Researcher: A tryptophan sits at one end of a largely helical, hydrophobic site on our target, a GINS subunit domain-containing protein from Euphyllophyta.

The target sequence is: MPNFVGISTFVLVPAVFQVAANGVGLFDSSDETNKVNSKAGISQVEQGSRVELPFWLARELHLRQAVSISLPPCFNQKTRDELAADAAHVDLKNRCPYFYELGCKLFALFGDKSIAFLLLAAFQTRYKEVLIKAQTAALAVAPKFLTILTKEETKLYEAAQSSMAAFKKWRMGGPRFQKASVLGRKRRPSD

The starting design, a 64-residue minibinder, is: NFFEFLEASIPALFFLELAKNTDDDDEAEEYKEFAKEQLEKFKEKFKEYDDDDVEELFEFLFNN

Predicted starting complex, target first:
């Protein structure tokens, strides 16, 4: 199973150059930065240019004061308002598949506590829905609900469903009955 | 990582919630028994977290 912990580092974020990238010496203080800028195709941008950069590159340029980073659209005011109104029904899957991981990285970068509060409020509401839907999954398919979950939330849903399979084995005589046979059974066939 | 911690706690949390929503006392007790065993496995896996950290997580997830 692939580990998605680092995938949000490739998510594109909006950035504005604070210095001209085509100037000699502005980016020659680091070979790694120059190689990365060449790969991203940004060696020929003017000051004030608006671009979308992978988060890892935007962060490096931001730390060098070469760009200013703004919040990606999935953290804009519209998304925040939608989550405040009805967090459980916002389509985060298509908008930001790693919403929580990216949100944590943005919080670490900006120190903006409003990002942390947004993540917590959204998660609390949506997590309750994940558990409710996982309880009923054996009765019906819930394909529409799964289409709005982030990847983090989908893993939680899958963990809940897997625990149902483990419980059925436990109930039917797995490790529970091996321990119970040592302790004896309270239920008897003649009763 | 918070989501790895949370994912590992799901078997305990999920079955505690099932027990609260089940009308059959015998079935609710089975859910609680399974949840207790899963909680002990979780605590063994995450020994560096004390009981207050685990309780705070459960409080956050169930009461808010």
């Amino acid at each position: 199973m692939p580990n998605f912990v680092g995938i949000s580092t490739f998510v594109l974020v909006p950035a504005v150059f604070q210095v001209a990238a085509n100037g000699v010496g502005l980016f020659d203080s680091s070979d790694e930065t120059n190689k990365v800028n060449s790969k991203a195709g940004i060696s020929q941008v003017e000051q004030g240019s608006r671009v979308e950069l992978p988060f890892w590159l935007a962060r490096e340029l931001h730390l060098r004061q070469a760009v200013s980073i703004s919040l990606p659209p999935c953290f804009n005011q519209k998304t925040r308002d939608e989550l405040a109104a009805d967090a459980a029904h916002v389509d985060l899957k298509n908008r930001c598949p790693y919403f929580y991981e990216l949100g944590c990285k943005l919080f670490a970068l900006f120190g903006d506590k409003s990002i942390a509060f947004l993540l917590l409020a959204a998660f609390q509401t949506r997590y309750k829905e994940v558990l409710i839907k996982a309880q009923t999954a054996a009765l019906a398919v819930a394909p529409k609900f799964l289409t709005i979950l982030t990847k983090e939330e989908t893993k939680l849903y899958e963990a809940a469903q897997s625990s149902m399979a483990a419980f059925k084995k436990w109930r039917m005589g797995g490790p529970r009955f091996q321990k119970a046979s040592v302790l004896g059974r309270k239920r008897r066939p003649s009763d | 990582n918070f989501f790895e911690f949370l994912e590992a706690s799901i078997p305990a949390l999920f079955f505690l919630e099932l027990a609260k929503n089940t009308d059959d006392d015998d079935e609710a007790e089975e859910y609680k028994e399974f949840a207790k065993e899963q909680l002990e496995k979780f605590k063994e896996k995450f020994k560096e977290y004390d009981d207050d950290d685990v309780e705070e997580l459960f409080e956050f997830l169930f009461n808010n």

Modeller: All the structures here are computed rather than measured, as is every verdict on whether a binder mutation strengthens, weakens or maintains binding.

Researcher: The first trial is F62L, in the binder's third helix, where Phe62 has no lasting contact with the target. What happens?

Modeller: The modelled interface improves, and this becomes the baseline, the design that further mutations build on. Leu62 only grazes target Lys128, while contacts from binder Ile10 to target Tyr127 and binder Asn64 to Lys128 disappear. The contacts don't explain the gain.

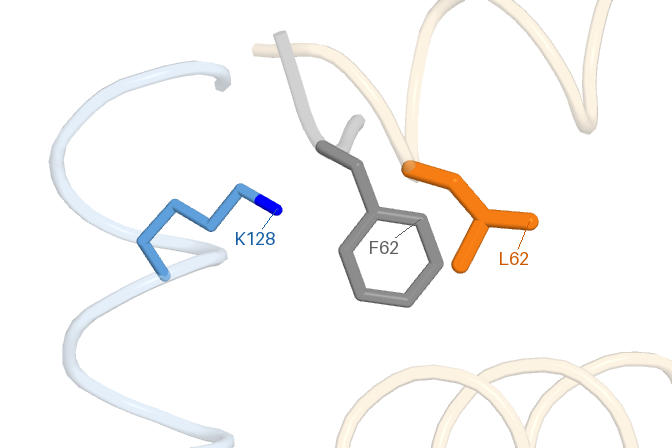
F62L beside target Lys128, with the old side chain gray, the new one orange and target residues blue. These views use one predicted model apiece and draw its polar contacts as dashes; the text goes by what most predictions agree on, which may be fewer bonds.

Researcher: And E37K? In the second helix, binder Glu37 lies against target Trp170 and hydrogen-bonds to it.

Modeller: It is predicted to be harmful and is dropped. Lys37 still touches the ring, without the hydrogen bond. Added positive charge may be unwelcome near the target's basic residues, at least in this version of the binder.

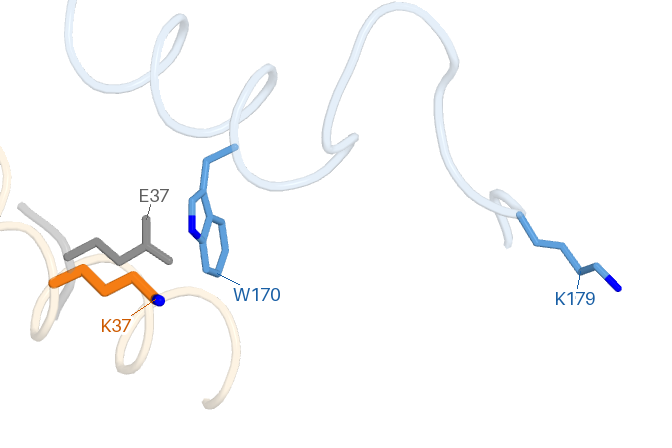
E37K with target Trp170 and Lys179.

Researcher: What about E17F, in the first helix? Binder Glu17 forms a salt bridge with target Lys128.

Modeller: The mutation is predicted to be helpful and joins the baseline. Phe17 rests on target Leu131 and Ile132, and binder Leu13 now meets target Tyr127. Covering that hydrophobic patch is probably worth more than an exposed salt bridge.

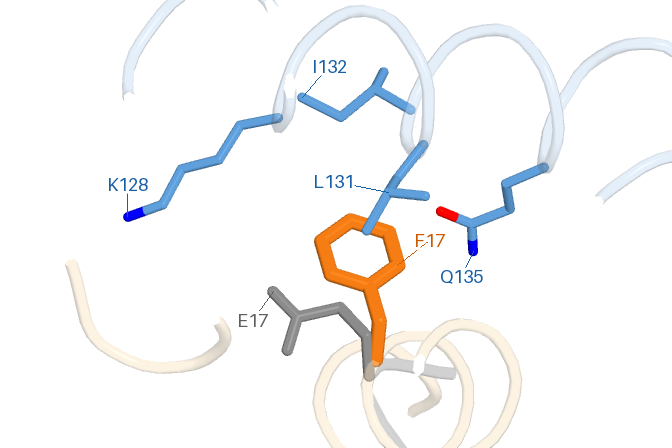
E17F with target Lys128, Leu131, Ile132 and Gln135.

Researcher: E37V replaces binder Glu37, which in this baseline both engages target Trp170 and pairs with target Lys179. How does valine fare?

Modeller: It is predicted to be harmless, and the baseline stays. Val37 makes no persistent target contact, which suggests that the glutamate's interactions are dispensable, hydrogen bond included.

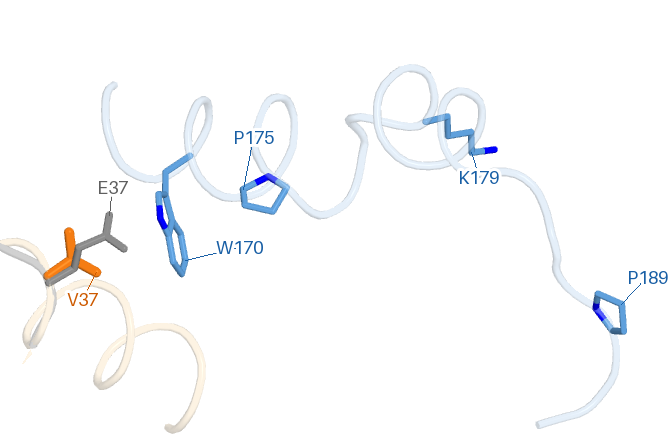
E37V with target Trp170, Pro175, Lys179 and Pro189.

Researcher: Next is E7R+F17L+Y31D. Binder Glu7 brushes target Lys155, Leu156 and Ala159, Phe17 covers target Leu131 and Ile132, and Tyr31 leans on target Phe167.

Modeller: The modelled interface deteriorates sharply, so none is kept. The binder can no longer be placed reliably. Arginine near a lysine, a smaller residue at 17 and a charge against Phe167 could each contribute.

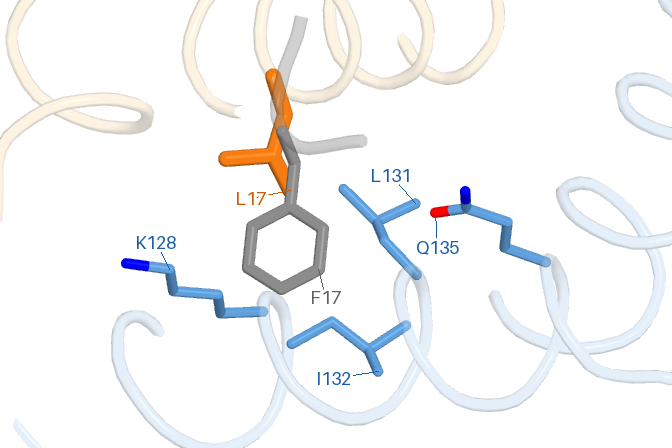
F17L with target Lys128, Leu131, Ile132 and Gln135.

Researcher: What does E30Y do? Binder Glu30, in the second helix, touches target Phe167 and forms salt bridges with Arg171 and Arg176.

Modeller: The modelled interface deteriorates, and the baseline stands. Tyr30 lies against target Phe167, Trp170 and Arg171, and binder Glu27 takes up a bridge to Arg171. Apparently this doesn't make up for removing an acid beside the arginines.

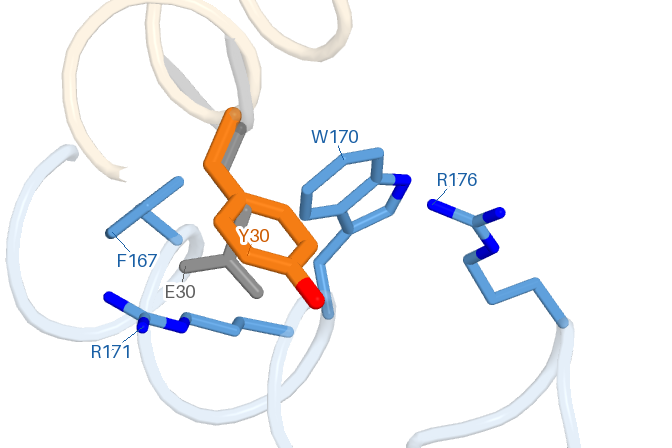
E30Y with target Phe167, Trp170, Arg171 and Arg176.

Researcher: Then comes I10H+E30D+E55I, one mutation per helix. Binder Ile10 sits on target Leu156, Ala159 and Ala160, Glu30 has those arginine bridges, and Glu55 has no stable partner on the target.

Modeller: Together they are predicted to be helpful, and all three enter the baseline. His10 hydrogen-bonds to target Tyr127 and the backbone of Leu156 while keeping much of the packing. Asp30 retains target Phe167 and Arg171, and Ile55 stays out of the interface. Binder Glu7 and Glu27 gain salt bridges to target Lys155 and Arg171, respectively. Histidine's mix of packing and hydrogen bonding is a plausible cause, but the trial doesn't isolate it.

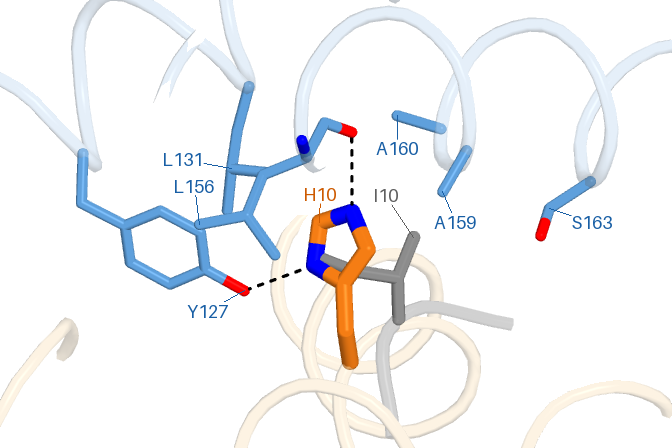
I10H with target Tyr127, Leu131, Leu156, Ala159, Ala160 and Ser163.

Researcher: How about F14P? Binder Phe14, in the first helix, nestles among target Leu131, Ala134, Gln135, Ala160 and Met164.

Modeller: It is predicted to be very harmful and is discarded. Pro14 reaches only Leu131 and Ala160. It probably leaves the pocket underfilled, and, lacking a backbone amide hydrogen, may also disturb the helix.

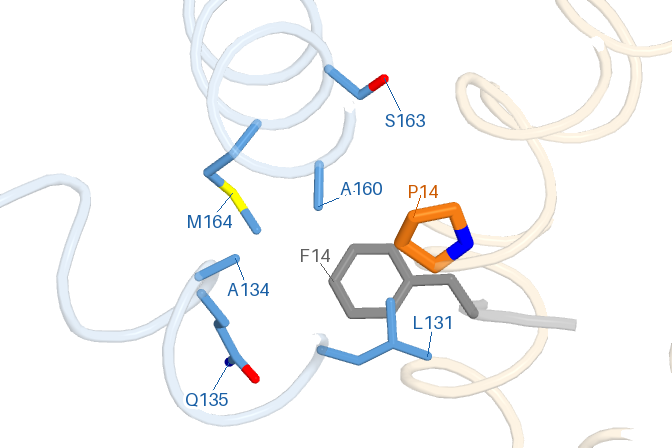
F14P with target Leu131, Ala134, Gln135, Ala160, Ser163 and Met164.

Researcher: And F17Q+D30E+L62F? Binder Phe17 covers target Leu131 and Ile132, Asp30 meets target Phe167 and Arg171, and Leu62 by now rests on target Tyr127, Lys128 and Leu131.

Modeller: The modelled interface deteriorates, leaving the baseline as it is. Gln17 loses Ile132, whereas Glu30 adds a bridge to target Arg176 and Phe62 keeps the leucine's partners. Binder Asn64 also loses its hydrogen bond to Lys128. Reduced hydrophobic cover at 17 would fit the E17F result, though the two reversions may share the blame.

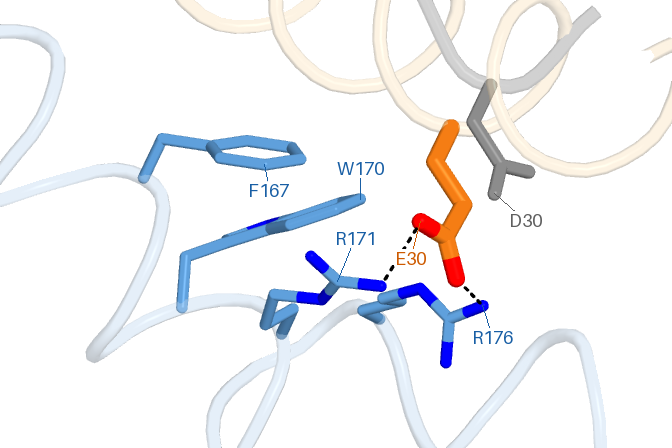
D30E with target Phe167, Trp170, Arg171 and Arg176.

Researcher: H10D+D30E+L62F makes the same two reversions and replaces binder His10, which packs and hydrogen-bonds between target Tyr127 and Leu156. What follows?

Modeller: Here the modelled interface deteriorates severely, and the set is rejected. Asp10 keeps the hydrogen bond to Tyr127 but loses the packing and the backbone bond. Since Glu30 and Phe62 behave much as before, the larger drop points toward position 10, where partly burying a charge is likely to be costly.

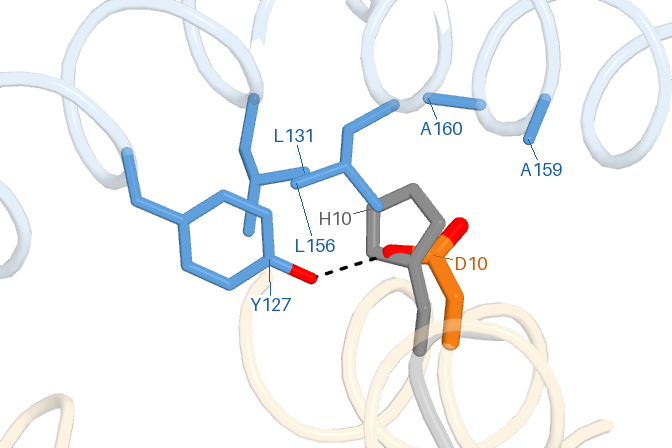
H10D with target Tyr127, Leu131, Leu156, Ala159 and Ala160.

Researcher: What of E4D+E33K+E37K? Binder Glu4 makes no regular target contact, while Glu33 and Glu37 both lie against target Trp170, the latter with a hydrogen bond.

Modeller: The combination is predicted to be harmless, but isn't adopted. Both lysines touch Trp170 without that bond, and Asp4 remains unengaged. The penalty for E37K alone thus seems to depend on the surrounding sequence, in a way the contacts leave unexplained.

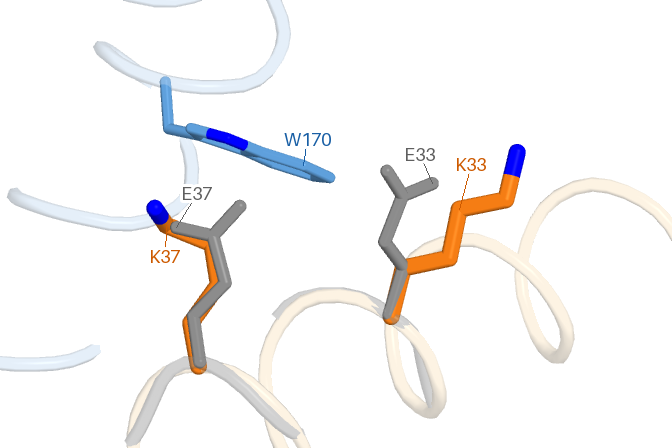
E33K+E37K with target Trp170.

Researcher: Consider E7Q+H10F+D30H. Binder Glu7 pairs with target Lys155, His10 bonds to target Tyr127 and Leu156, and Asp30 pairs with target Arg171.

Modeller: That is predicted to be very harmful, so the baseline holds. No dependable bound arrangement emerges. Phenylalanine cannot make histidine's hydrogen bonds, and two acids vanish as well, so lost polar pairing is a reasonable guess.

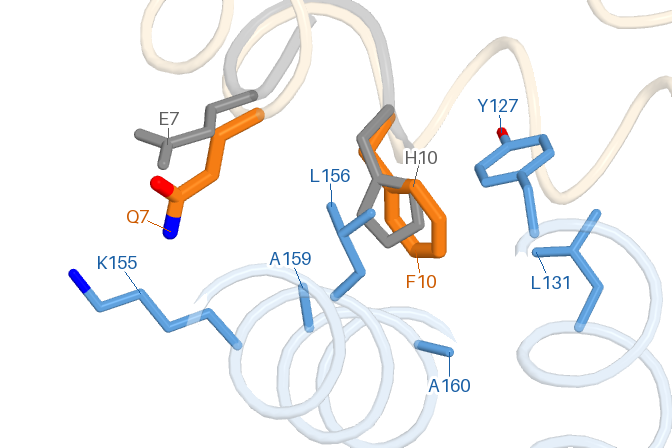
H10F+E7Q with target Tyr127, Leu131, Lys155, Leu156, Ala159 and Ala160.

Researcher: And E7I+F15T+F34V? Besides Glu7 and its bridge, this changes binder Phe15, on target Ser163, Met164 and Phe167, and binder Phe34, on target Ala166, Phe167 and Trp170.

Modeller: The modelled interface deteriorates greatly, and nothing carries forward. The binder's position is too uncertain to read contacts from. Small, beta-branched residues probably cover the Phe167 region poorly and suit helices less well, but no single mutation can be blamed.

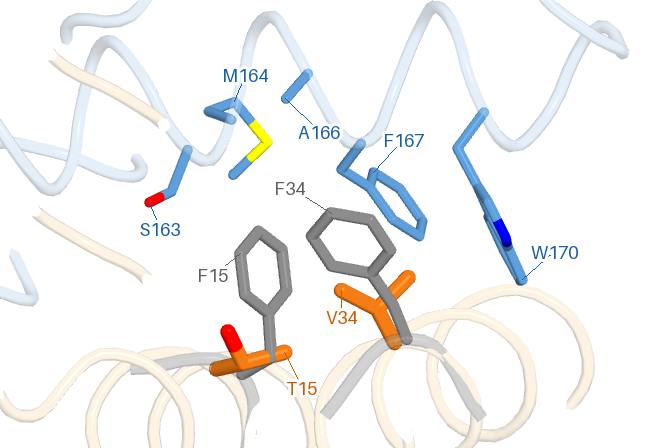
F34V+F15T, laid onto the earlier design's pose, with target Ser163, Met164, Ala166, Phe167 and Trp170.

Researcher: F2V alters the start of the first helix, where binder Phe2 has no consistent target contact. What is the effect?

Modeller: The modelled interface is essentially unchanged, and Phe2 stays. Val2 finds no partner either, so this position seems to contribute little.

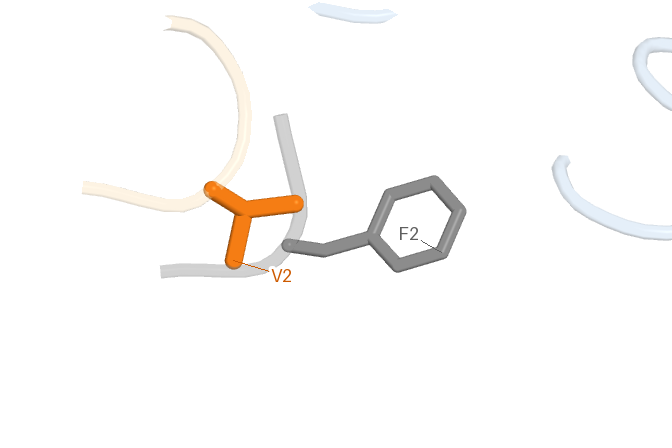
F2V, with no target residue near enough to draw.

Researcher: What about E27L? Binder Glu27, in the second helix, forms a salt bridge with target Arg171.

Modeller: Leucine is predicted to be harmless, and the baseline keeps glutamate. Leu27 settles against target Phe167, perhaps trading the bridge for hydrophobic contact of similar value.

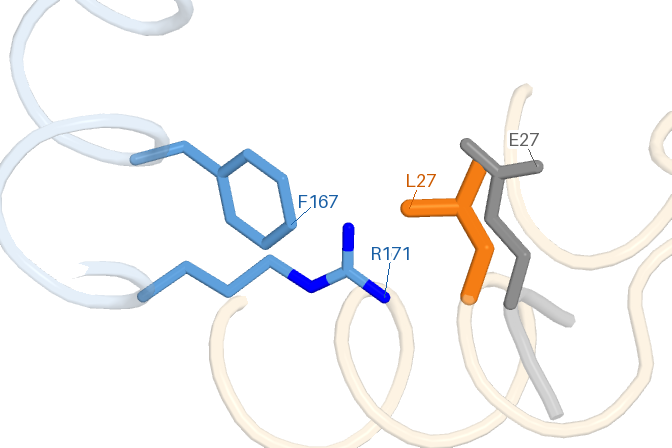
E27L with target Phe167 and Arg171.

Researcher: And next door, D26E? Binder Asp26 has no lasting hold on the target.

Modeller: The modelled interface holds about level, so the mutation isn't retained. Glu26 reaches target Arg188, but a salt bridge at the rim probably adds little in competition with water.

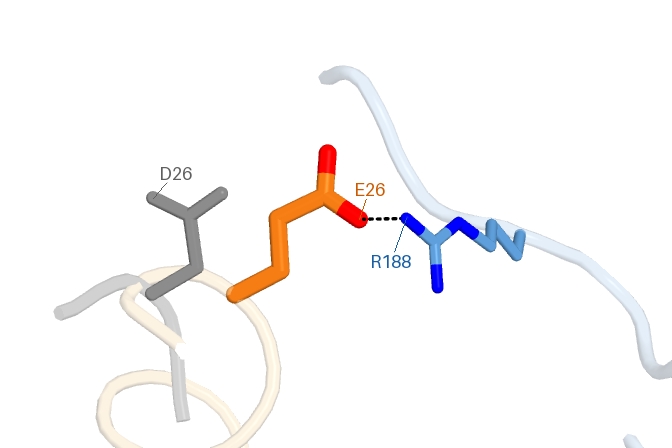
D26E with target Arg188.

Researcher: Which design comes out best overall?

Modeller: The one carrying I10H+E17F+E30D+E55I+F62L. Its interface is confidently modelled and is predicted to be far better than the starting one.

Its sequence is: NFFEFLEASHPALFFLFLAKNTDDDDEAEDYKEFAKEQLEKFKEKFKEYDDDDVIELFEFLLNN

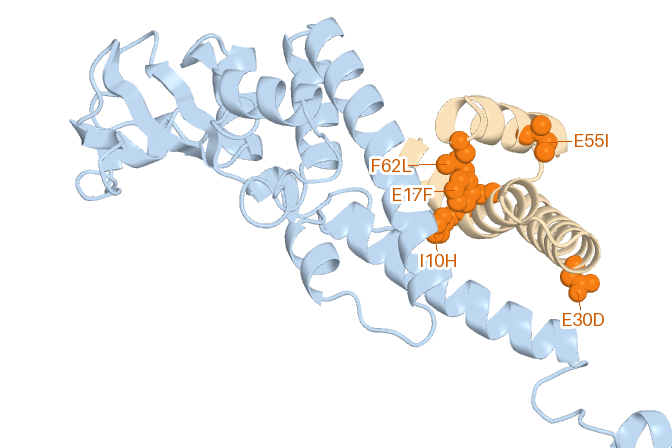
The whole final complex, with the target pale blue, the binder pale orange and side chains that differ from the start as orange spheres.

Researcher: So what does this target want from a binder?

Modeller: The predictions favor large hydrophobic side chains along the binder's first helix: Phe14 in the pocket between target Leu131 and Met164, and Phe17 over target Leu131 and Ile132. Leucine is preferred to phenylalanine at binder position 62. Evidence from combined mutations also supports a ring that both packs and hydrogen-bonds at 10, as histidine does, and aromatics at 15, 31 and 34 around target Phe167 and Trp170.

They also favor an acid at binder position 30, facing target Arg171, and possibly one at 7, facing target Lys155. Binder positions 2, 26 and 27 tolerate the mutations tried, and 37 accepts valine, though lysine there is a risk. The predictions argue against proline at 14 and tyrosine at 30 and, less directly, against aspartate or phenylalanine at 10 and smaller or more polar replacements for the interface aromatics.